The target is an excisionase family DNA binding protein from Verrucomicrobiaceae.

Target sequence: MPPIRNIEPQNTMEHTEDRLISLAQAGERLSLSKRAIYRLIAKGDLPRPVKVGGATRLYASDITHYLVNLKSARK

Starting nanobody, numbered sequentially rather than by an antibody scheme: QVQLQESGGGLVQAGGSLRLSCAASGSDFSTWSMGWYRQAPGKLRELVAAIGSGGSTLYADSVKGRFTISRDNAKNTVYLQMNSLKAEDTAVYYCNALVRERGRLQPYWGQGTQVTVSS

Co-folded model of the target and the binder:
């Protein structure tokens, strides 16, 4: 059985659960480095992260809002 | 102060339809990104649909083709049209907004509206 890349549905989201994620996981979802995630936060393009036991986290919903606004900004 | 109020939930038979509304208070509604999330008992809250300030949409795989998110900026309202409802759609549905305040993005959530789909 050969591996098949799925057809990317234009308006579909794979990671639907709204959980806390690390900045590295946020980077994986956006194909950006952790440093790029910090820059987005500093610019105000992502919300301020929360601290959980000293660990810096974003909500998955923060990434969803970023993605849908990015789609709207394609010009 | 941003407030979000969901309405339109209720009991419906499988195969039926419901339209949820989320009325928002705020002066810059057209600039907000909005979403619908749902939470069934014992499960994590999950994305259903999102709509950006420019009108682009995203859907969970489980609802694509059945649900439609839309917004009416003149009425400060976001909608979720739910067709072909299934028992697995039973959940509390939450409206969500990401709003820029003083240069920072702030999330807001409604109190939720129950949708129950009977077979």

All structures and binding outcomes here are computed predictions, and none has been measured.

The first round pairs Leu58Phe in CDR2 with Ala97Tyr in CDR3, and this variant is predicted to bind less strongly than the start. Leu58 packs against the target's Asn11, Leu67, Val68 and Lys71, whereas phenylalanine only grazes Val68. Ala97 brushes the target's His65, and tyrosine finds no steady partner. The pose shifts, costing framework contacts with the target's Met13 and Thr16. Neither swap can be blamed alone, and the start remains the working design.

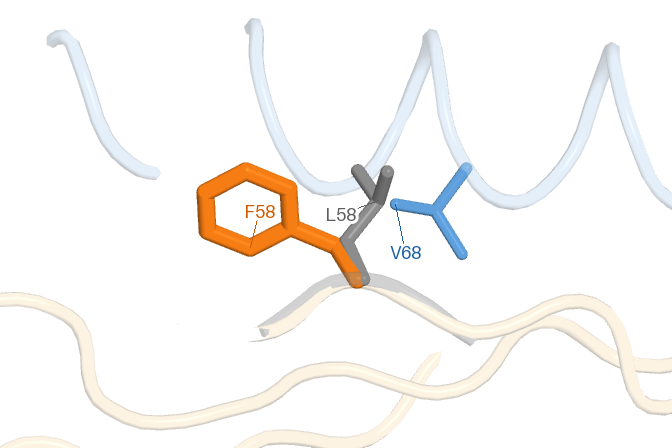
Leu58Phe beside the target's Val68, with the old side chain gray, the new one orange and target residues blue. Only one of the repeated predictions is pictured each time, with dashes for its possible hydrogen bonds; the description keeps to bonds found in a majority of the models.

Next comes Ser33Gly in CDR1, which is predicted to hurt binding severely. Ser33 packs on the target's His65 and hydrogen-bonds to it, and with glycine the complex cannot be modelled reliably. Losing the hydroxyl, or loosening the backbone, may be responsible. Serine stays.

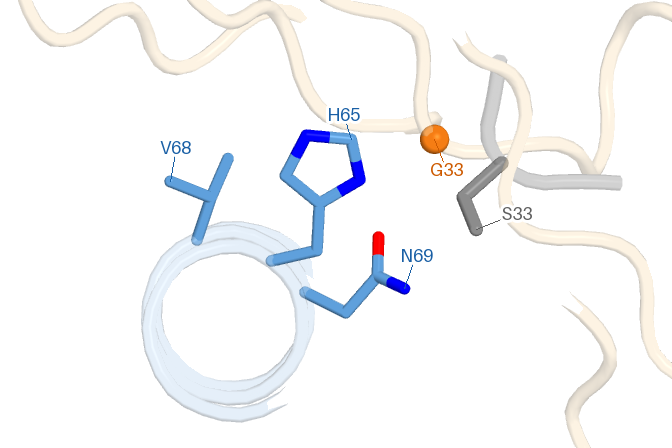
Ser33Gly with the target's His65, Val68 and Asn69.

After Leu105Met in CDR3, predicted binding improves. Methionine keeps leucine's packing on the target's loop at Asp45, Leu46 and Pro47, and its backbone now hydrogen-bonds to that of Gly44. The binder's Arg104 also gains a hydrogen bond to the backbone of the target's Ile41. An unbranched, flexible side chain may let the loops settle closer together. This variant becomes the working design.

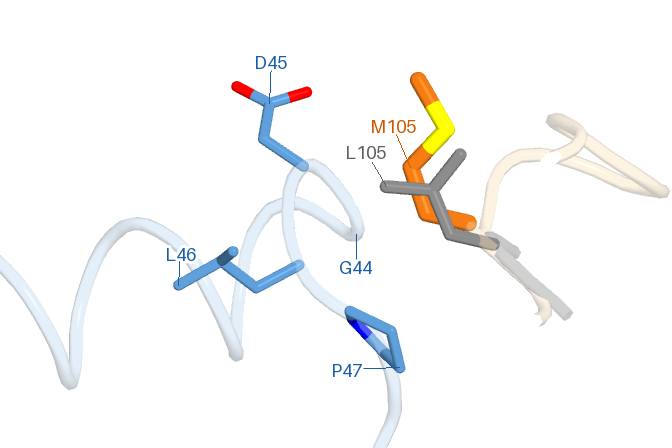
Leu105Met with the target's Gly44, Asp45, Leu46 and Pro47.

Against the working design, Ile51Val in CDR2 is computed to be about equivalent. Both residues only skim the target's Val68, so the missing carbon seems to matter little. The swap is not kept.

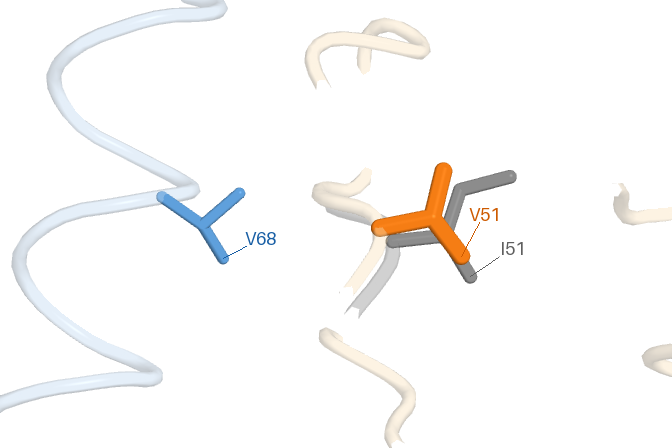
Ile51Val near the target's Val68.

The Leu98Tyr variant, altered in CDR3, is predicted to bind more strongly. Leucine packs on the target's Pro47 and His65. Tyrosine does too, but also reaches Ser61 and Asp62 and hydrogen-bonds to both, suggesting that a ring with a polar tip suits this partly polar surface. The pose shifts and the binder's Arg45 loses its bonds to the target's Asp18, but the swap is carried forward.

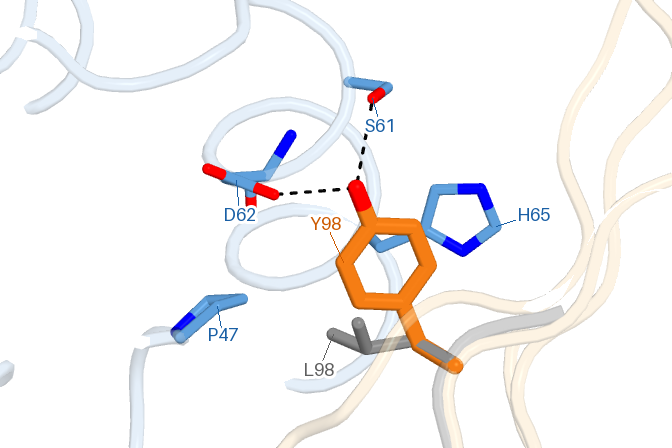
Leu98Tyr with the target's Pro47, Ser61, Asp62 and His65.

The next round tests Gly52Thr in CDR2, which is expected to weaken binding. Glycine lies lightly against the target's Val68, Asn69 and Ser72, and threonine packs on Val68 and Ser72. The pose shifts, restoring the Arg45 bonds but costing the binder's Ser56 its packing on the target's Lys71 and hydrogen bonds to Ser72. The added bulk may displace the loop, and glycine is retained.

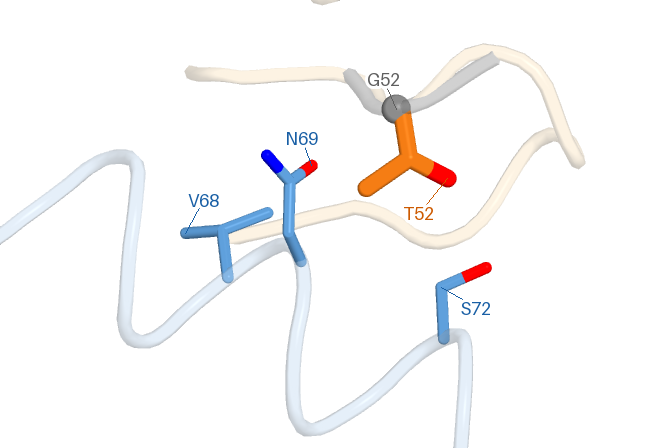
Gly52Thr with the target's Val68, Asn69 and Ser72.

With Gly52Gln, predicted binding deteriorates. Glutamine also packs on the target's Val68 and Ser72 and shifts the pose. The binder's Ser33, Leu47 and Ser56 lose their packing on the target's His65, Thr64 and Lys71, respectively. A longer, unbranched side chain appears no easier to accommodate, and the swap is dropped.

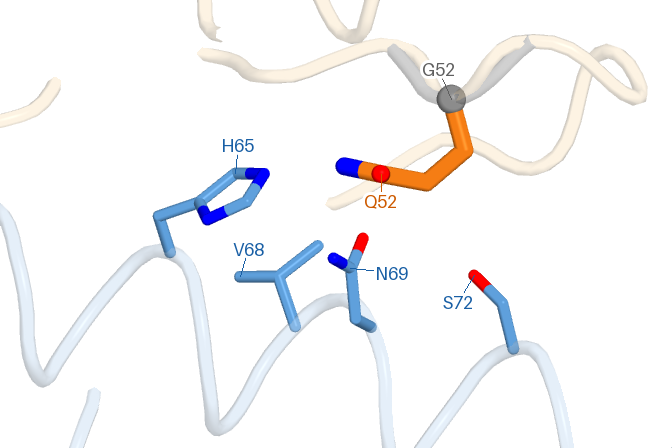
Gly52Gln with the target's His65, Val68, Asn69 and Ser72.

The CDR2 pair Ala50Leu and Ser53Asp is computed to be worse than the working design. Leucine turns alanine's light touch on the target's Thr64 and Val68 into packing that includes His65, while aspartate, like serine, only brushes Asn69 and Ser72. The binder's Leu58 loses the target's Leu67. These contacts do not clearly explain the decline or separate the swaps, and neither is kept.

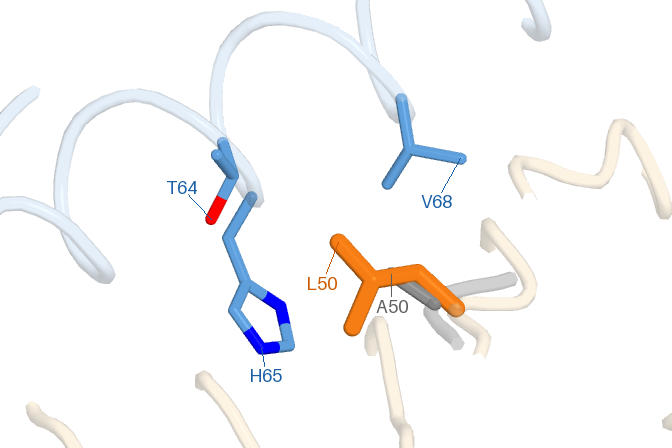
Ala50Leu with the target's Thr64, His65 and Val68.

The variant combining Gly55Tyr and Ser56Pro in CDR2 is expected to bind more strongly. Gly55 grazes the target's Ser72, and tyrosine makes no lasting contact. Proline keeps serine's packing on the target's Lys71 and Ser72 but gives up its hydrogen bonds. The pose shifts, and the binder's Arg45 regains its backbone hydrogen bond and salt bridge with the target's Asp18. Proline may stiffen the loop usefully, although the credit belongs to the pair. Both enter the working design.

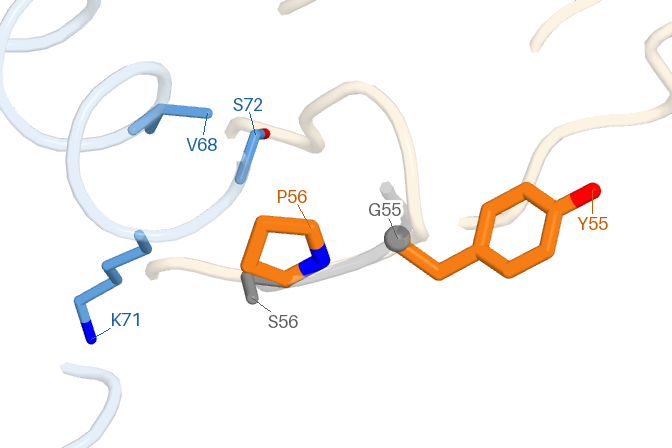
Gly55Tyr and Ser56Pro with the target's Val68, Lys71 and Ser72.

Gly52Leu follows, and is predicted to harm binding greatly. Leucine packs on the target's Val68 and Ser72, which glycine only skims. However, the binder's Pro56 loses the target's Lys71, and its Leu47 loses Met13 and Thr64. Even a hydrophobic side chain seems to crowd this spot, so glycine stays.

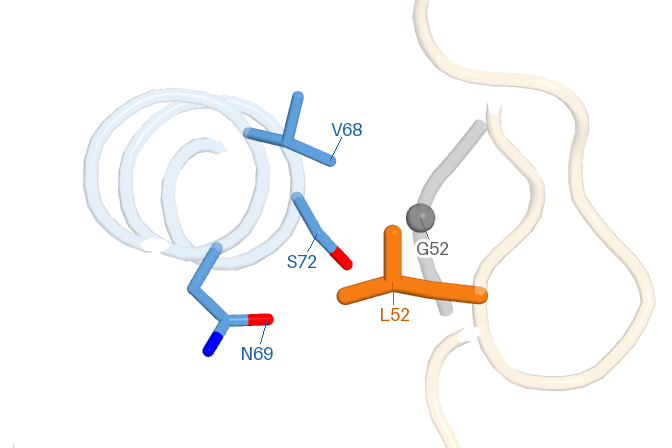
Gly52Leu with the target's Val68, Asn69 and Ser72.

After Gly52Arg, modelled binding falls sharply. Arginine packs on the target's Asn69 and hydrogen-bonds to it, but the pose shifts and framework residue Tyr37 loses its hold on the target's Ser61 and His65. The swap is discarded. Branched, polar, hydrophobic and charged replacements all fare worse, suggesting that position 52 needs glycine's small size or backbone freedom.

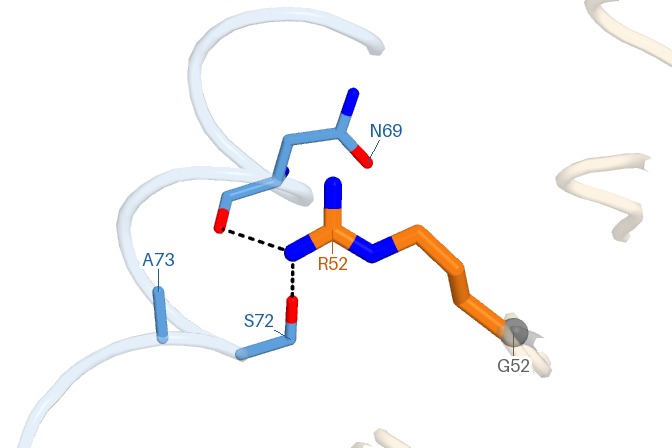
Gly52Arg with the target's Asn69, Ser72 and Ala73.

Relative to the working design, Tyr98Glu is computed to be far worse. Glutamate keeps the target's Pro47 and forms a salt bridge with Arg48, but loses tyrosine's contacts with Ser61, Asp62 and His65, and the binder adopts a different pose. A carboxylate may be unwelcome near the target's Asp62, and it offers no ring for packing. Tyrosine is retained.

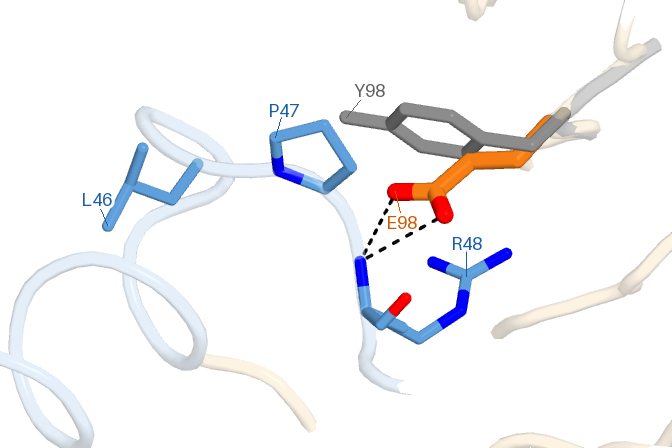
Tyr98Glu with the target's Leu46, Pro47 and Arg48.

The Thr57Asn variant, altered in CDR2, is predicted to bind about as strongly as the working design. Threonine brushes the target's Asn11 and Lys71, and asparagine only Lys71. Little seems to depend on this side chain, and the swap is not adopted.

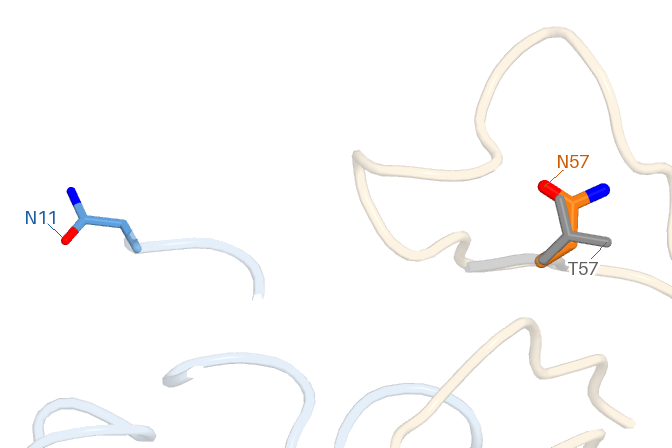
Thr57Asn near the target's Asn11.

The next swap, Pro56Arg, is expected to hurt binding. Proline's packing on the target's Lys71 and Ser72 gives way to glancing contacts with Leu67, Val68, Leu70 and Lys71. The pose shifts, breaking the hydrogen bond from the binder's Tyr37 to the target's His65 and the bonds from its Arg45 to Asp18. A long, positive side chain may sit poorly beside the target's lysine. Proline stays.

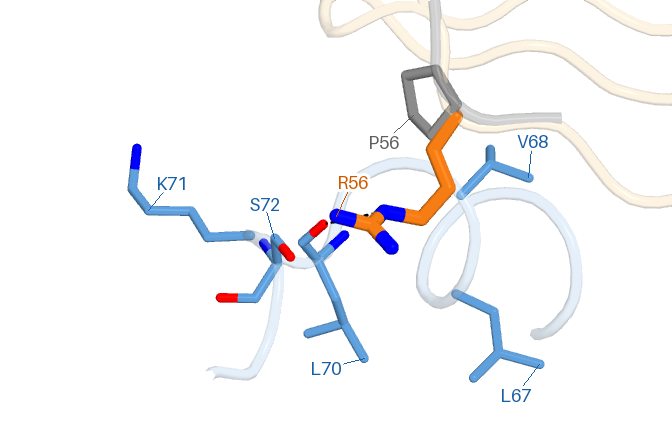
Pro56Arg with the target's Leu67, Val68, Leu70, Lys71 and Ser72.

With the reversal Tyr98Leu, predicted binding deteriorates greatly. Leucine still packs on the target's Pro47 and His65 but neither reaches nor hydrogen-bonds to Ser61 and Asp62. The binder also loses the Tyr37 hydrogen bond and Arg45 salt bridge. Hydrophobic packing alone appears insufficient, and tyrosine is kept.

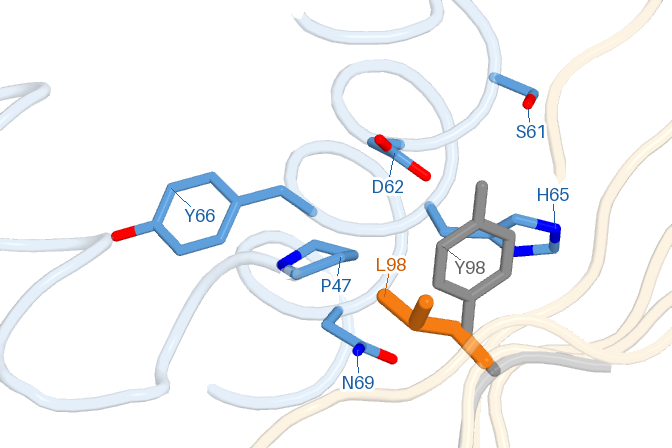
Tyr98Leu with the target's Pro47, Ser61, Asp62, His65, Tyr66 and Asn69.

Pro107Leu in CDR3 is computed to be worse than the working design. Proline rests on the target's Pro47, whereas leucine packs on Ser61 and His65, where the binder's Tyr98 already sits. Tyr98 loses its hydrogen bond to Ser61, and the Tyr37 hydrogen bond and Arg45 salt bridge disappear. Leucine may compete for tyrosine's space, and it is not carried forward.

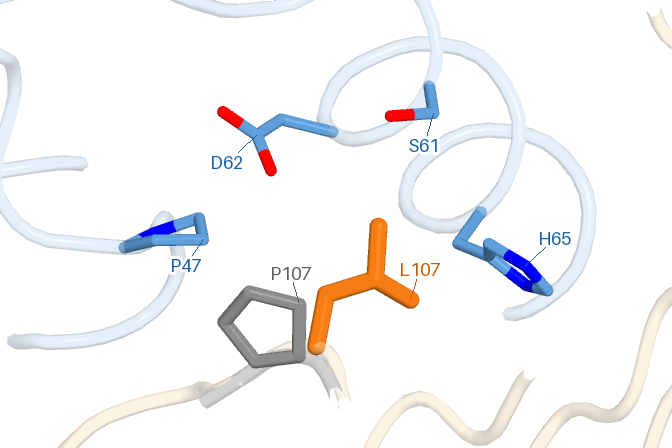
Pro107Leu with the target's Pro47, Ser61, Asp62 and His65.

The Met105Arg variant is predicted to bind less strongly. Arginine keeps the backbone hydrogen bond to the target's Gly44 but trades packing on Leu46 and Pro47 for contact with Asp45, without forming a salt bridge. The Tyr37 hydrogen bond is also lost. This patch seems to prefer a nonpolar side chain, and methionine stays.

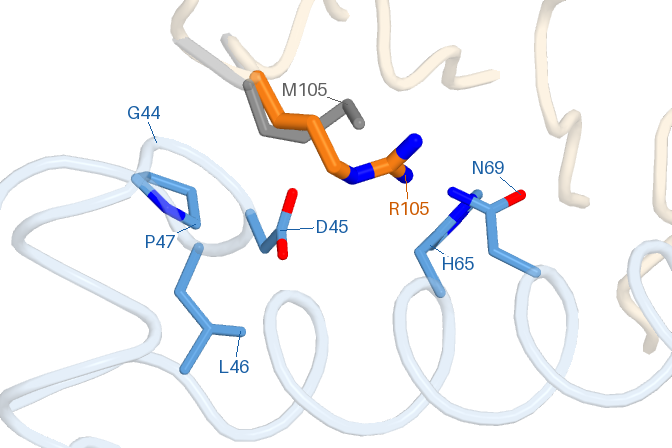
Met105Arg with the target's Gly44, Asp45, Leu46, Pro47, His65 and Asn69.

The best design overall carries Gly55Tyr, Ser56Pro, Leu98Tyr and Leu105Met. It is predicted to bind far better than the start, with a confidently modelled interface.

Final sequence: QVQLQESGGGLVQAGGSLRLSCAASGSDFSTWSMGWYRQAPGKLRELVAAIGSGYPTLYADSVKGRFTISRDNAKNTVYLQMNSLKAEDTAVYYCNAYVRERGRMQPYWGQGTQVTVSS

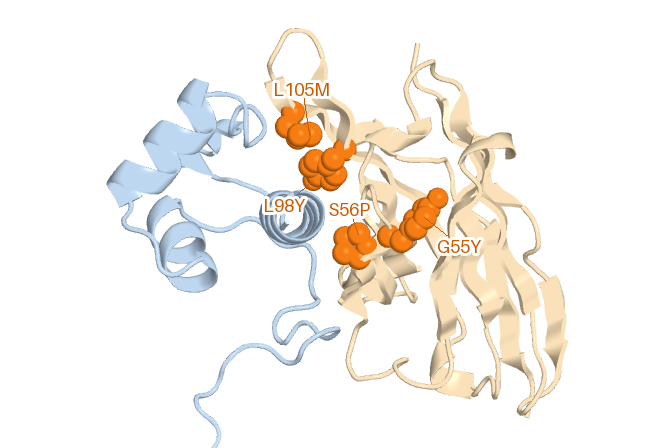
The whole final complex, with the target pale blue, the binder pale orange and side chains that differ from the start as orange spheres.

The predictions favor a binder that surrounds the target's His65 with hydrogen-bonding side chains, here Ser33, Tyr37 and Asn96, and uses tyrosine at position 98 to span the target's Pro47, Ser61, Asp62 and His65. The target's loop from Gly44 to Pro47 suits a flexible, nonpolar methionine at binder position 105 and proline at 107, while the binder's Arg100 pairs with Asp45. Along the target's helix from Val68 to Ser72, the favored CDR2 has glycine at 52, proline at 56 (introduced together with Tyr55) and leucine at 58. The binder's Arg45, Leu47 and Tyr59 hold the target's stretch from Asn11 to Asp18 through backbone hydrogen bonds, supported by packing and a salt bridge.

Conservative swaps at binder positions 51 and 57 make little predicted difference. The predictions argue against removing the Ser33 side chain, adding bulk at 52, replacing Tyr98 with leucine or glutamate, and placing arginine at 56 or 105 or leucine at 107. A new local contact is often no gain when established contacts elsewhere are lost with it.